# Side-chain swaps in a nanobody against proline dehydrogenase

The target is proline dehydrogenase from Actinomadura.

Target sequence: MSFPWTNLITAGSTLIAALGGASLTALLSGRAESHRLAHERLMNRAHQRTEGYADFLRIAQADARLLGIAGFRFSHGVPDDEEAQKMIDEMSEIVVVFQGACARVEIVGSEAAASAARRVSEAAALVGQRLRISYLSGQPVDLDAGTAEHAELKRTIDQFSQLCRQELADAD

Starting nanobody, numbered sequentially rather than by an antibody scheme: QLQLVESGGGLVQAGGSMRLSCAASGTDKPGIMGWHRQAPGKQRELVAKIYLSVTAYDDSVKGRFTISRDNTKNTVYLQMNSLKVEDTAVYYCAANAGRKNELPYWGQGTQVTVSS

Predicted complex (target, then binder):
């Protein structure tokens, strides 16, 4: 009969291995769950960021189109009170929506995206201010200055779009 | 349908300050709001006007007068600093309602008298 040392060693080794294996399995399972939850939070943030950028871009492009139409109209003579106030009121309503979109980019976006969004907002404000000055003064918008300001607005929108595409590509 | 009520006028010494107020009420939302003045024997002339955040001033009052507007109260203010005797006039609030070919609405006027 062989010596029973193998039974004592096997029993002790089995118990130690089972306890060590259960503890290691629990640690690895906890680490895997933590990594999964962290990944899910990152995906949710990326989704919120993408929605914020897309919403801002859509609103900025719509605002730029309306400002371009109004700028062209005001360069051909200051509209009467009814037409001018209607056009400016319509653009003022979009400014409220635009400010909300800017705030969302400030919250969910990168600092670079927030800075680019502020530049779009500043460029749009200058075009809008020129229309209000034209109405208040009775002087038409200077076509060359108005065209240059609108082109700058479109450039800032393109810069925002390019930045967002770069950020989303880098996050892949 | 706008009604305009001015307040804040009176007597002040040259170099002094005064603030005029004009409250707009009625069924319409005022567009451009402003102040005009009429000195004795002279025609009514623009002093300052405001539309949204944009202002314009007569050259004679630039740097001394400030127009502002509280949109929640539909009230326009004229802060008058460094007053001169030549600023003596009846000050009228004016507003438009943004209708085609509609004449502006006027307040009743408030007397401002600057003594030397």

All structures and effects on binding are computed predictions, untested by experiment.

## Mutant 1: Y51F and S53D

In the binder's CDR2, Y51 lies against target residues Q85, I88, R132 and Y135, while S53 has no lasting contact. Swapping in Y51F and S53D gives a predicted affinity gain, and this mutant becomes the parent sequence.

F51 trades target Q85 for L136, and D53 forms a salt bridge with target R132. Either the more hydrophobic ring or the charge pair could be responsible.

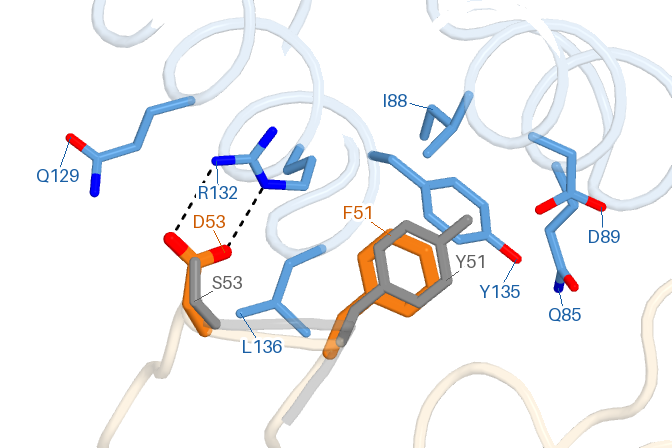
Y51F and S53D near target I88, R132 and L136, with old side chains gray, new ones orange and target residues blue. Only one of the repeated predictions is pictured each time, with dashes for its possible hydrogen bonds; the text counts only contacts that most of the models share.

## Mutant 2: F51W and N96S

F51 touches target I88, R132, Y135 and L136, and N96 in CDR3 hydrogen-bonds to target D81 and Y135. Placed in the parent sequence, F51W and N96S shift predicted binding unfavorably and are dropped.

W51 keeps the same partners, but S96 loses both bonds. The binder shifts, gaining a salt bridge from R99 to target D89 but losing K49's bond to target L136. The bulkier ring or the shorter serine may be the cause.

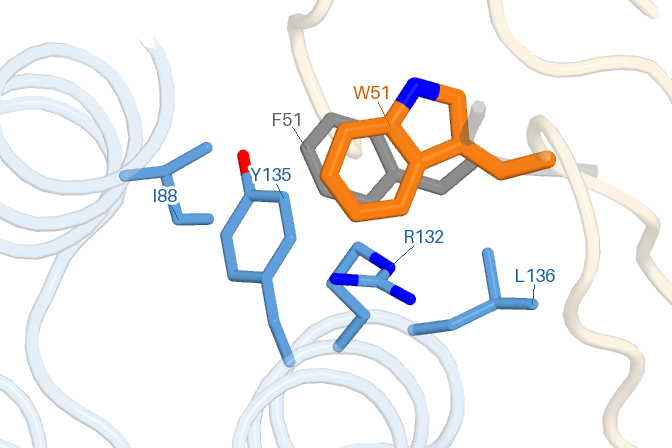
F51W among target I88, R132, Y135 and L136.

## Mutant 3: K49Q and R99G

K49 in CDR2 hydrogen-bonds to the backbone of target L136, while R99 in CDR3 grazes target E82. In the K49Q and R99G variant, the binder's predicted hold is far weaker, so the parent sequence stays.

The binder cannot be placed reliably. Glutamine may miss the backbone bond, or glycine may loosen the loop.

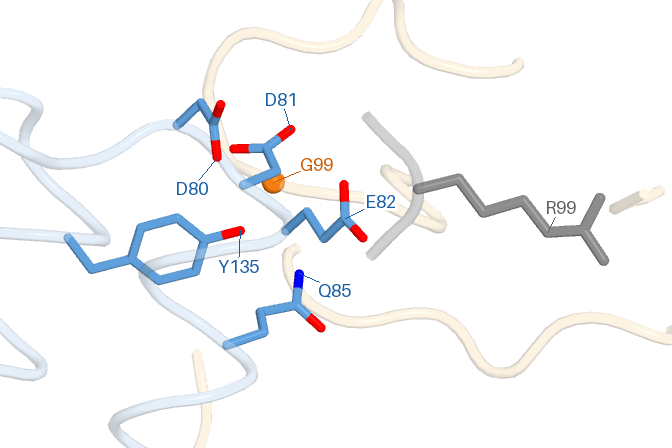
R99G, laid onto the parent's pose, near target D81, E82 and Q85.

## Mutant 4: I50V and D53H

In CDR2, I50 only brushes target L136, and D53 pairs with target R132. The binder bearing I50V and D53H is predicted to stick far worse than the parent sequence and is set aside.

No dependable binding geometry emerges. Loss of the charge pair is a plausible reason, though valine could also alter the loop's support.

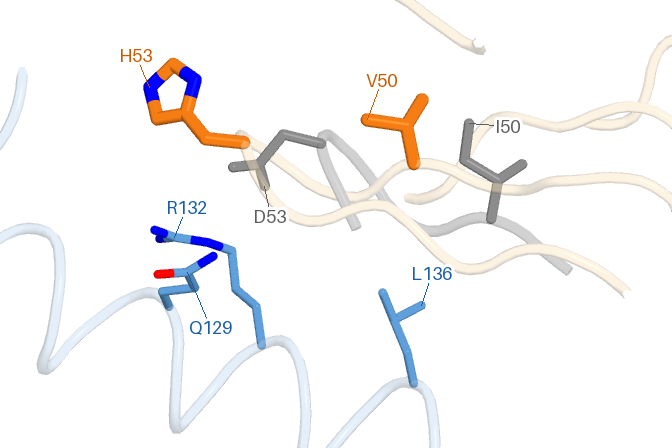
D53H and I50V with target Q129, R132 and L136.

## Mutant 5: L52Y and D53E

L52 and D53 both rest on target R132, the latter with a salt bridge. The prediction for L52Y and D53E is a gain in affinity, and both swaps enter the parent sequence.

Y52 adds contacts with target I88 and S92 and a hydrogen bond to D89. E53 keeps the bridge and also bonds to target Q129. Longer reach at both positions probably outweighs the loss of N96's bond to target D81.

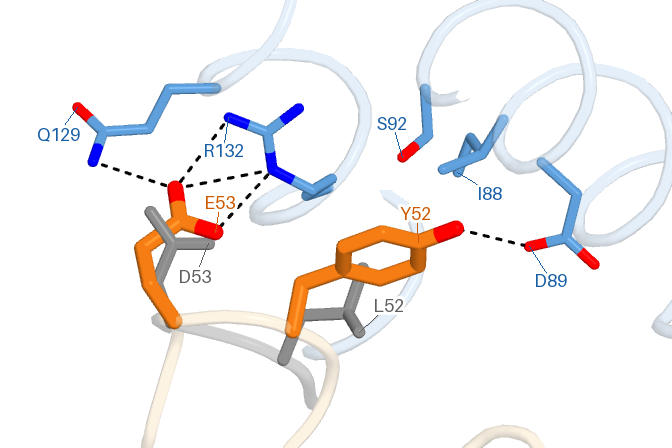
L52Y and D53E with target D89, S92, Q129 and R132.

## Mutant 6: E53T and K100R

E53 engages target Q129 and R132, while K100 in CDR3 skims target D80 and E82. Introducing E53T and K100R shifts modeled binding sharply for the worse, and neither is kept.

R100 makes a backbone hydrogen bond to target D81, but T53 merely grazes target Q129. Short, neutral threonine gives up the salt bridge, which likely explains the drop.

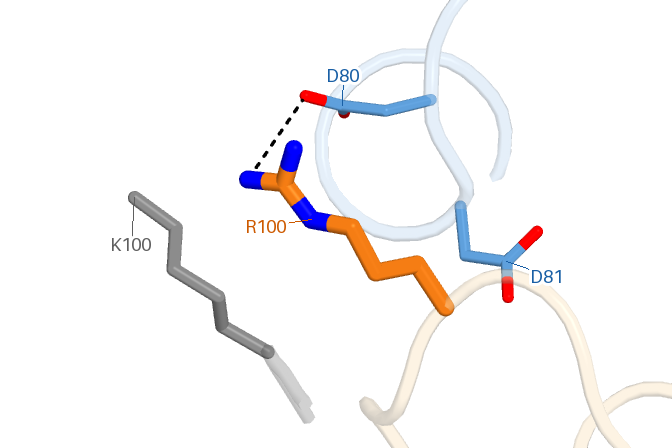
K100R near target D80 and D81, with the old binder laid onto the new pose.

## Mutant 7: A56I and G98Y

A56 in CDR2 scarcely reaches target L136, and G98 in CDR3 lightly touches target D81, E82 and Q85. With A56I and G98Y, the binder's predicted hold is stronger, making this the new parent sequence.

I56 settles against target L136 and S137, and Y98 hydrogen-bonds to target D89. Neighboring R99 now engages target Q85 and K86 and replaces the binder's K29 in a salt bridge with D89, while N96 loses a bond to Q85. Both larger side chains appear to fill underused space, although their contributions cannot be separated.

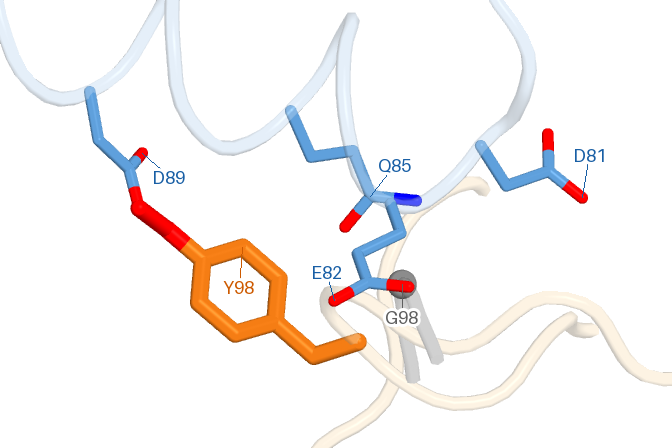
G98Y beside target D81, E82, Q85 and D89.

## Mutant 8: I56L and R99S

I56 contacts target L136 and S137; R99 lies along target Q85 and K86 and pairs with D89. The binder bearing I56L and R99S is expected to stick far worse than the parent sequence, which is retained.

L56 keeps the same partners, whereas S99 preserves only a backbone bond to target Q85. This points to arginine's length and charge as the main loss.

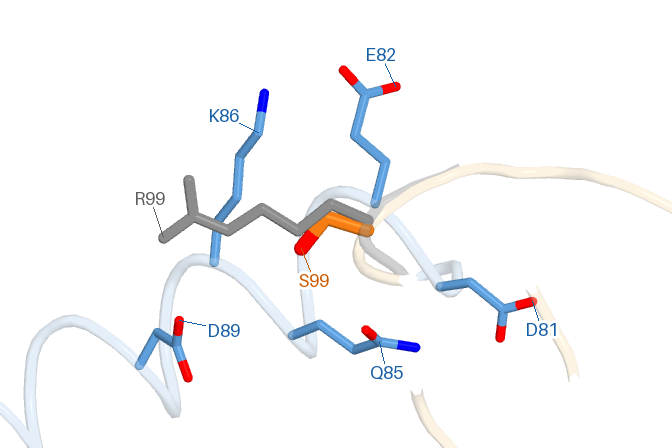
R99S with target Q85, K86 and D89.

## Mutant 9: Y52L and V54M

Y52 spans target I88, D89, S92 and R132, and V54 nestles against target R132, I133 and L136. Y52L and V54M bring a large predicted affinity loss and are discarded.

The binder's placement becomes uncertain. Leucine lacks tyrosine's hydroxyl, but earlier designs docked with L52, so crowding by methionine may contribute.

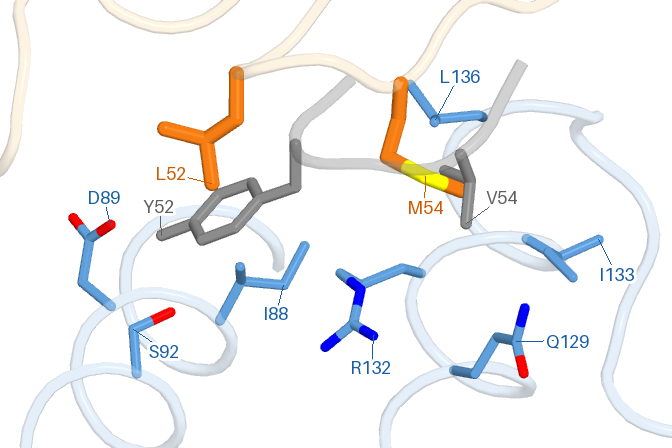
V54M and Y52L near target D89, R132, I133 and L136.

## Mutant 10: Y98P and N101R

In CDR3, Y98 hydrogen-bonds to target D89, and N101 to target D80 and the backbone of D81 and E82. Placed in the parent sequence, Y98P and N101R shift predicted binding steeply downward and are not kept.

R101 forms a salt bridge with target D81, but the bonds to D80 and E82 disappear, and P98 has no stable contact. The binder's E53 and N96 also lose hydrogen bonds. The new charge pair apparently cannot repay these losses.

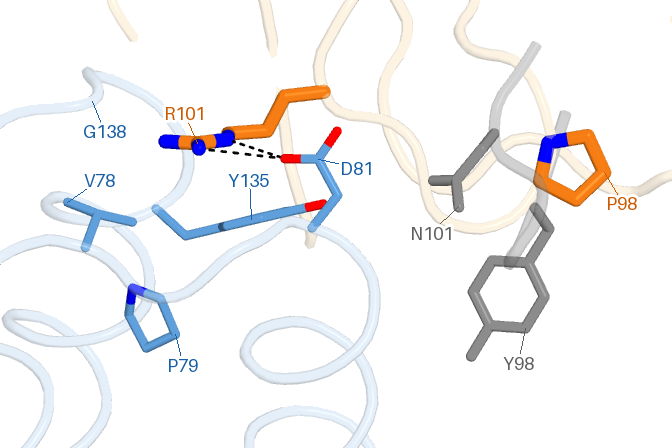
N101R and Y98P near target D81 and Y135, with the old binder laid onto the new pose.

## Mutant 11: V54T and N101Q

V54 meets target R132, I133 and L136, and N101 bonds to target D80 through E82. In the V54T and N101Q variant, the modeled hold is weaker, and the parent sequence stands.

T54 keeps its partners and adds a hydrogen bond to target R132, but F51 and E53 lose packing against that arginine. Q101 hydrogen-bonds only to the backbone of target D81. Added polarity at 54 or added length at 101 may disturb a close fit.

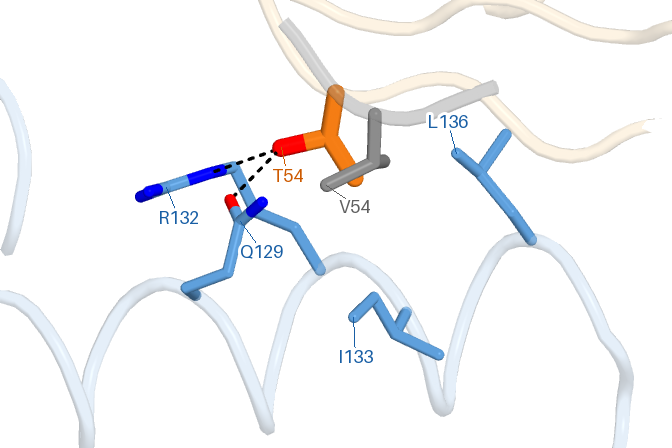
V54T with target R132, I133 and L136.

## Mutant 12: K49L and N101H

Both old residues bond to the target's backbone, K49 at L136 and N101 at D81 and E82. The binder bearing K49L and N101H is predicted to stick far worse than the parent sequence and is dropped.

Modeling yields no trustworthy complex. Leucine's side chain cannot donate a hydrogen bond, and histidine may not reproduce asparagine's geometry.

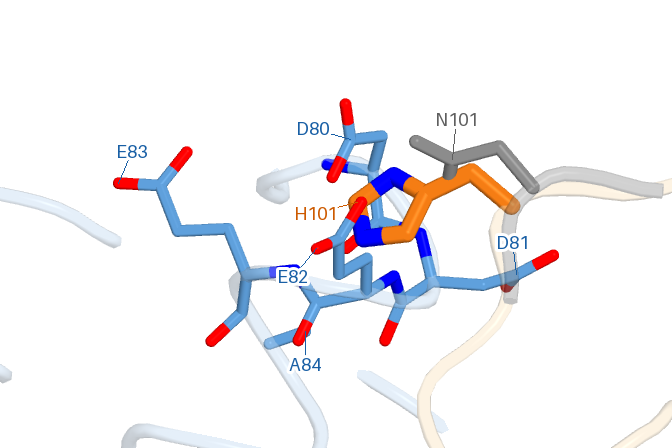
N101H, laid onto the parent's pose, near target D80, D81 and E82.

## Mutant 13: E53H and N96V

E53 bonds to target Q129 and R132, and N96 to target Y135. E53H and N96V register a large predicted loss of affinity, leaving the parent sequence unchanged.

The new contacts cannot be read with confidence. Removing the negative charge at 53 and the amide at 96 probably costs their polar interactions.

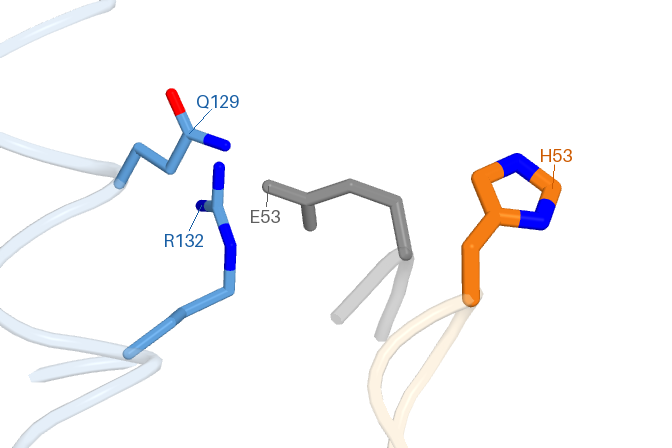
E53H beside target Q129 and R132.

## Mutant 14: Y52I and K100N

Y52 covers target I88, S92 and R132 and bonds to D89, while K100 brushes target D81 and E82. Introducing Y52I and K100N shifts computed binding very unfavorably, so neither carries forward.

I52 retains only target R132, and E53 loses its bond to target Q129. Since position 100 remains marginal, the missing tyrosine is the likelier cause.

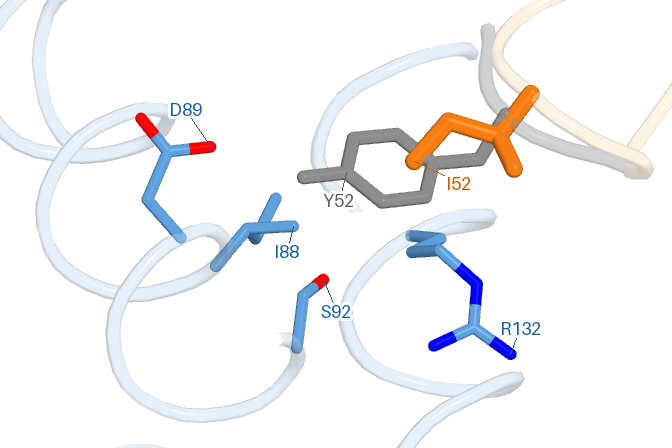
Y52I with target I88, D89, S92 and R132.

## Mutant 15: F51M and Y98V

F51 sits among target Q85, I88, R132, Y135 and L136, and Y98 bonds to target D89. In the F51M and Y98V variant, the predicted hold is much weaker, and the swaps are rejected.

No convincing bound arrangement results. Flexible methionine may fill the ring's space poorly, and valine has no hydroxyl to offer target D89.

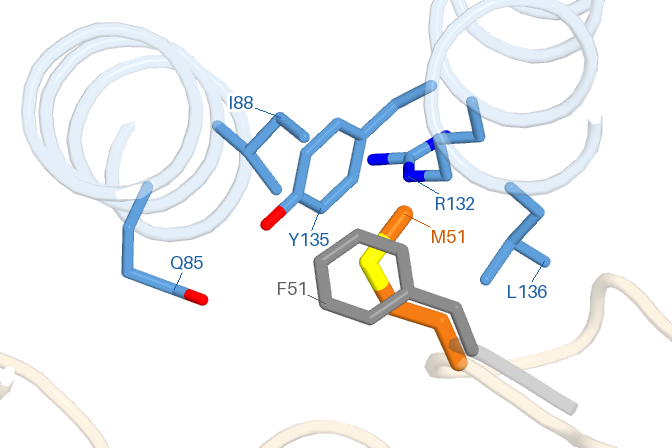
F51M among target I88, R132, Y135 and L136.

## Mutant 16: Y52H and A97W

Y52 reaches target I88, D89, S92 and R132, while A97 in CDR3 hardly meets target Q85. The binder bearing Y52H and A97W is expected to stick far worse than the parent sequence and is not retained.

H52 touches only target R132, and W97 adds no substantial contact. The binder's I32, F51 and E53 also lose contacts, though K100 engages target D81. Histidine may be too short, or tryptophan may disturb its neighbors.

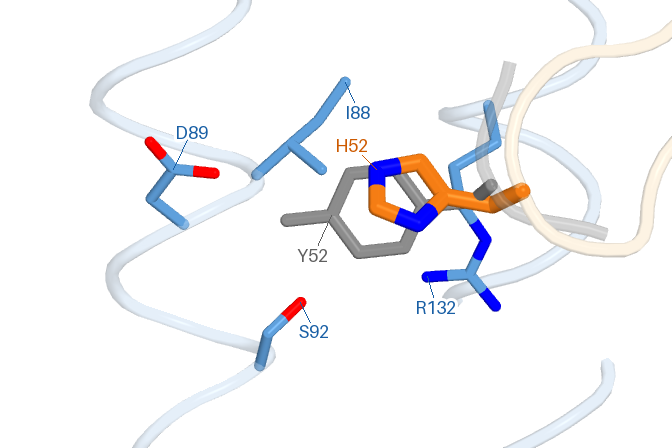
Y52H with target I88, D89, S92 and R132.

## Mutant 17: E53W and K100Y

E53 links to target Q129 and R132, and K100 grazes target D81 and E82. The prediction for E53W and K100Y is a large affinity loss, so the parent sequence stays.

The binder's position is unresolved. As with histidine and threonine at 53, loss of the acid is a reasonable explanation, though either new ring could also clash.

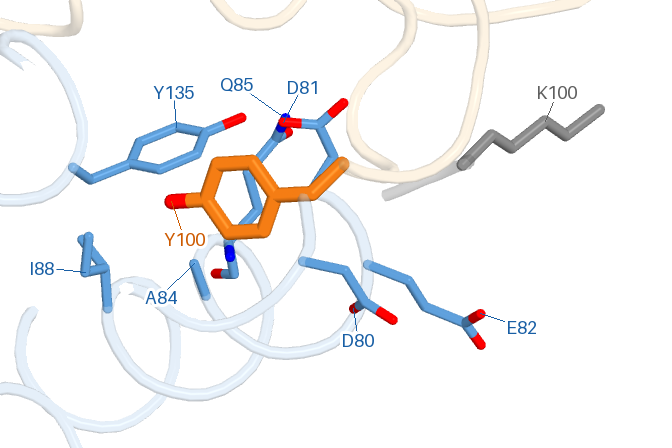
K100Y, laid onto the parent's pose, near target D80, D81 and E82.

## What this target wants from a binder

The best design is mutant 7, which carries Y51F, L52Y, S53E, A56I and G98Y. It is predicted to bind far better than the start, with a confidently modeled interface.

Final sequence: QLQLVESGGGLVQAGGSMRLSCAASGTDKPGIMGWHRQAPGKQRELVAKIFYEVTIYDDSVKGRFTISRDNTKNTVYLQMNSLKVEDTAVYYCAANAYRKNELPYWGQGTQVTVSS

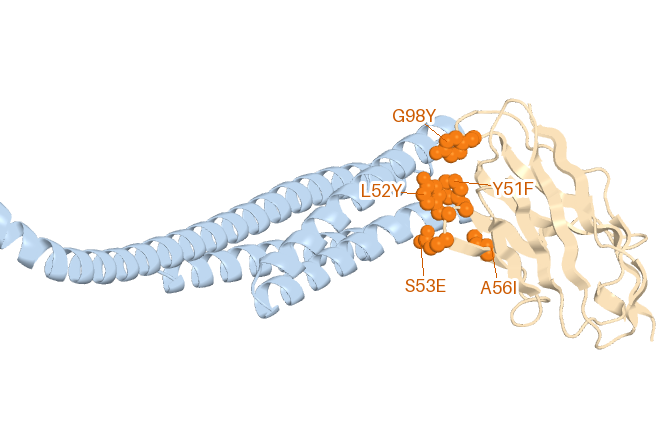
The final complex, with the target pale blue, the binder pale orange and side chains that differ from the start as orange spheres.

The site is mostly helical. Around target I88, I133, Y135 and L136, the predictions favor hydrophobic cover from the binder's F51, V54 and I56, supported by I32 in CDR1. Alongside, they favor tyrosine at 52 to reach target D89 and an acid at 53 to pair with target R132, with glutamate also reaching Q129.

Elsewhere, the favored side chains are hydrogen-bond donors: Y98 and positively charged R99 for target D89, N101 for target D80 through E82, N96 for target Y135, and K49 for the backbone of target L136.

The predictions argue against removing the charges at 49, 53 or 99, replacing the rings at 51, 52 or 98, or changing V54, N96 or N101. Because the swaps come in pairs, these preferences for individual positions remain inferences.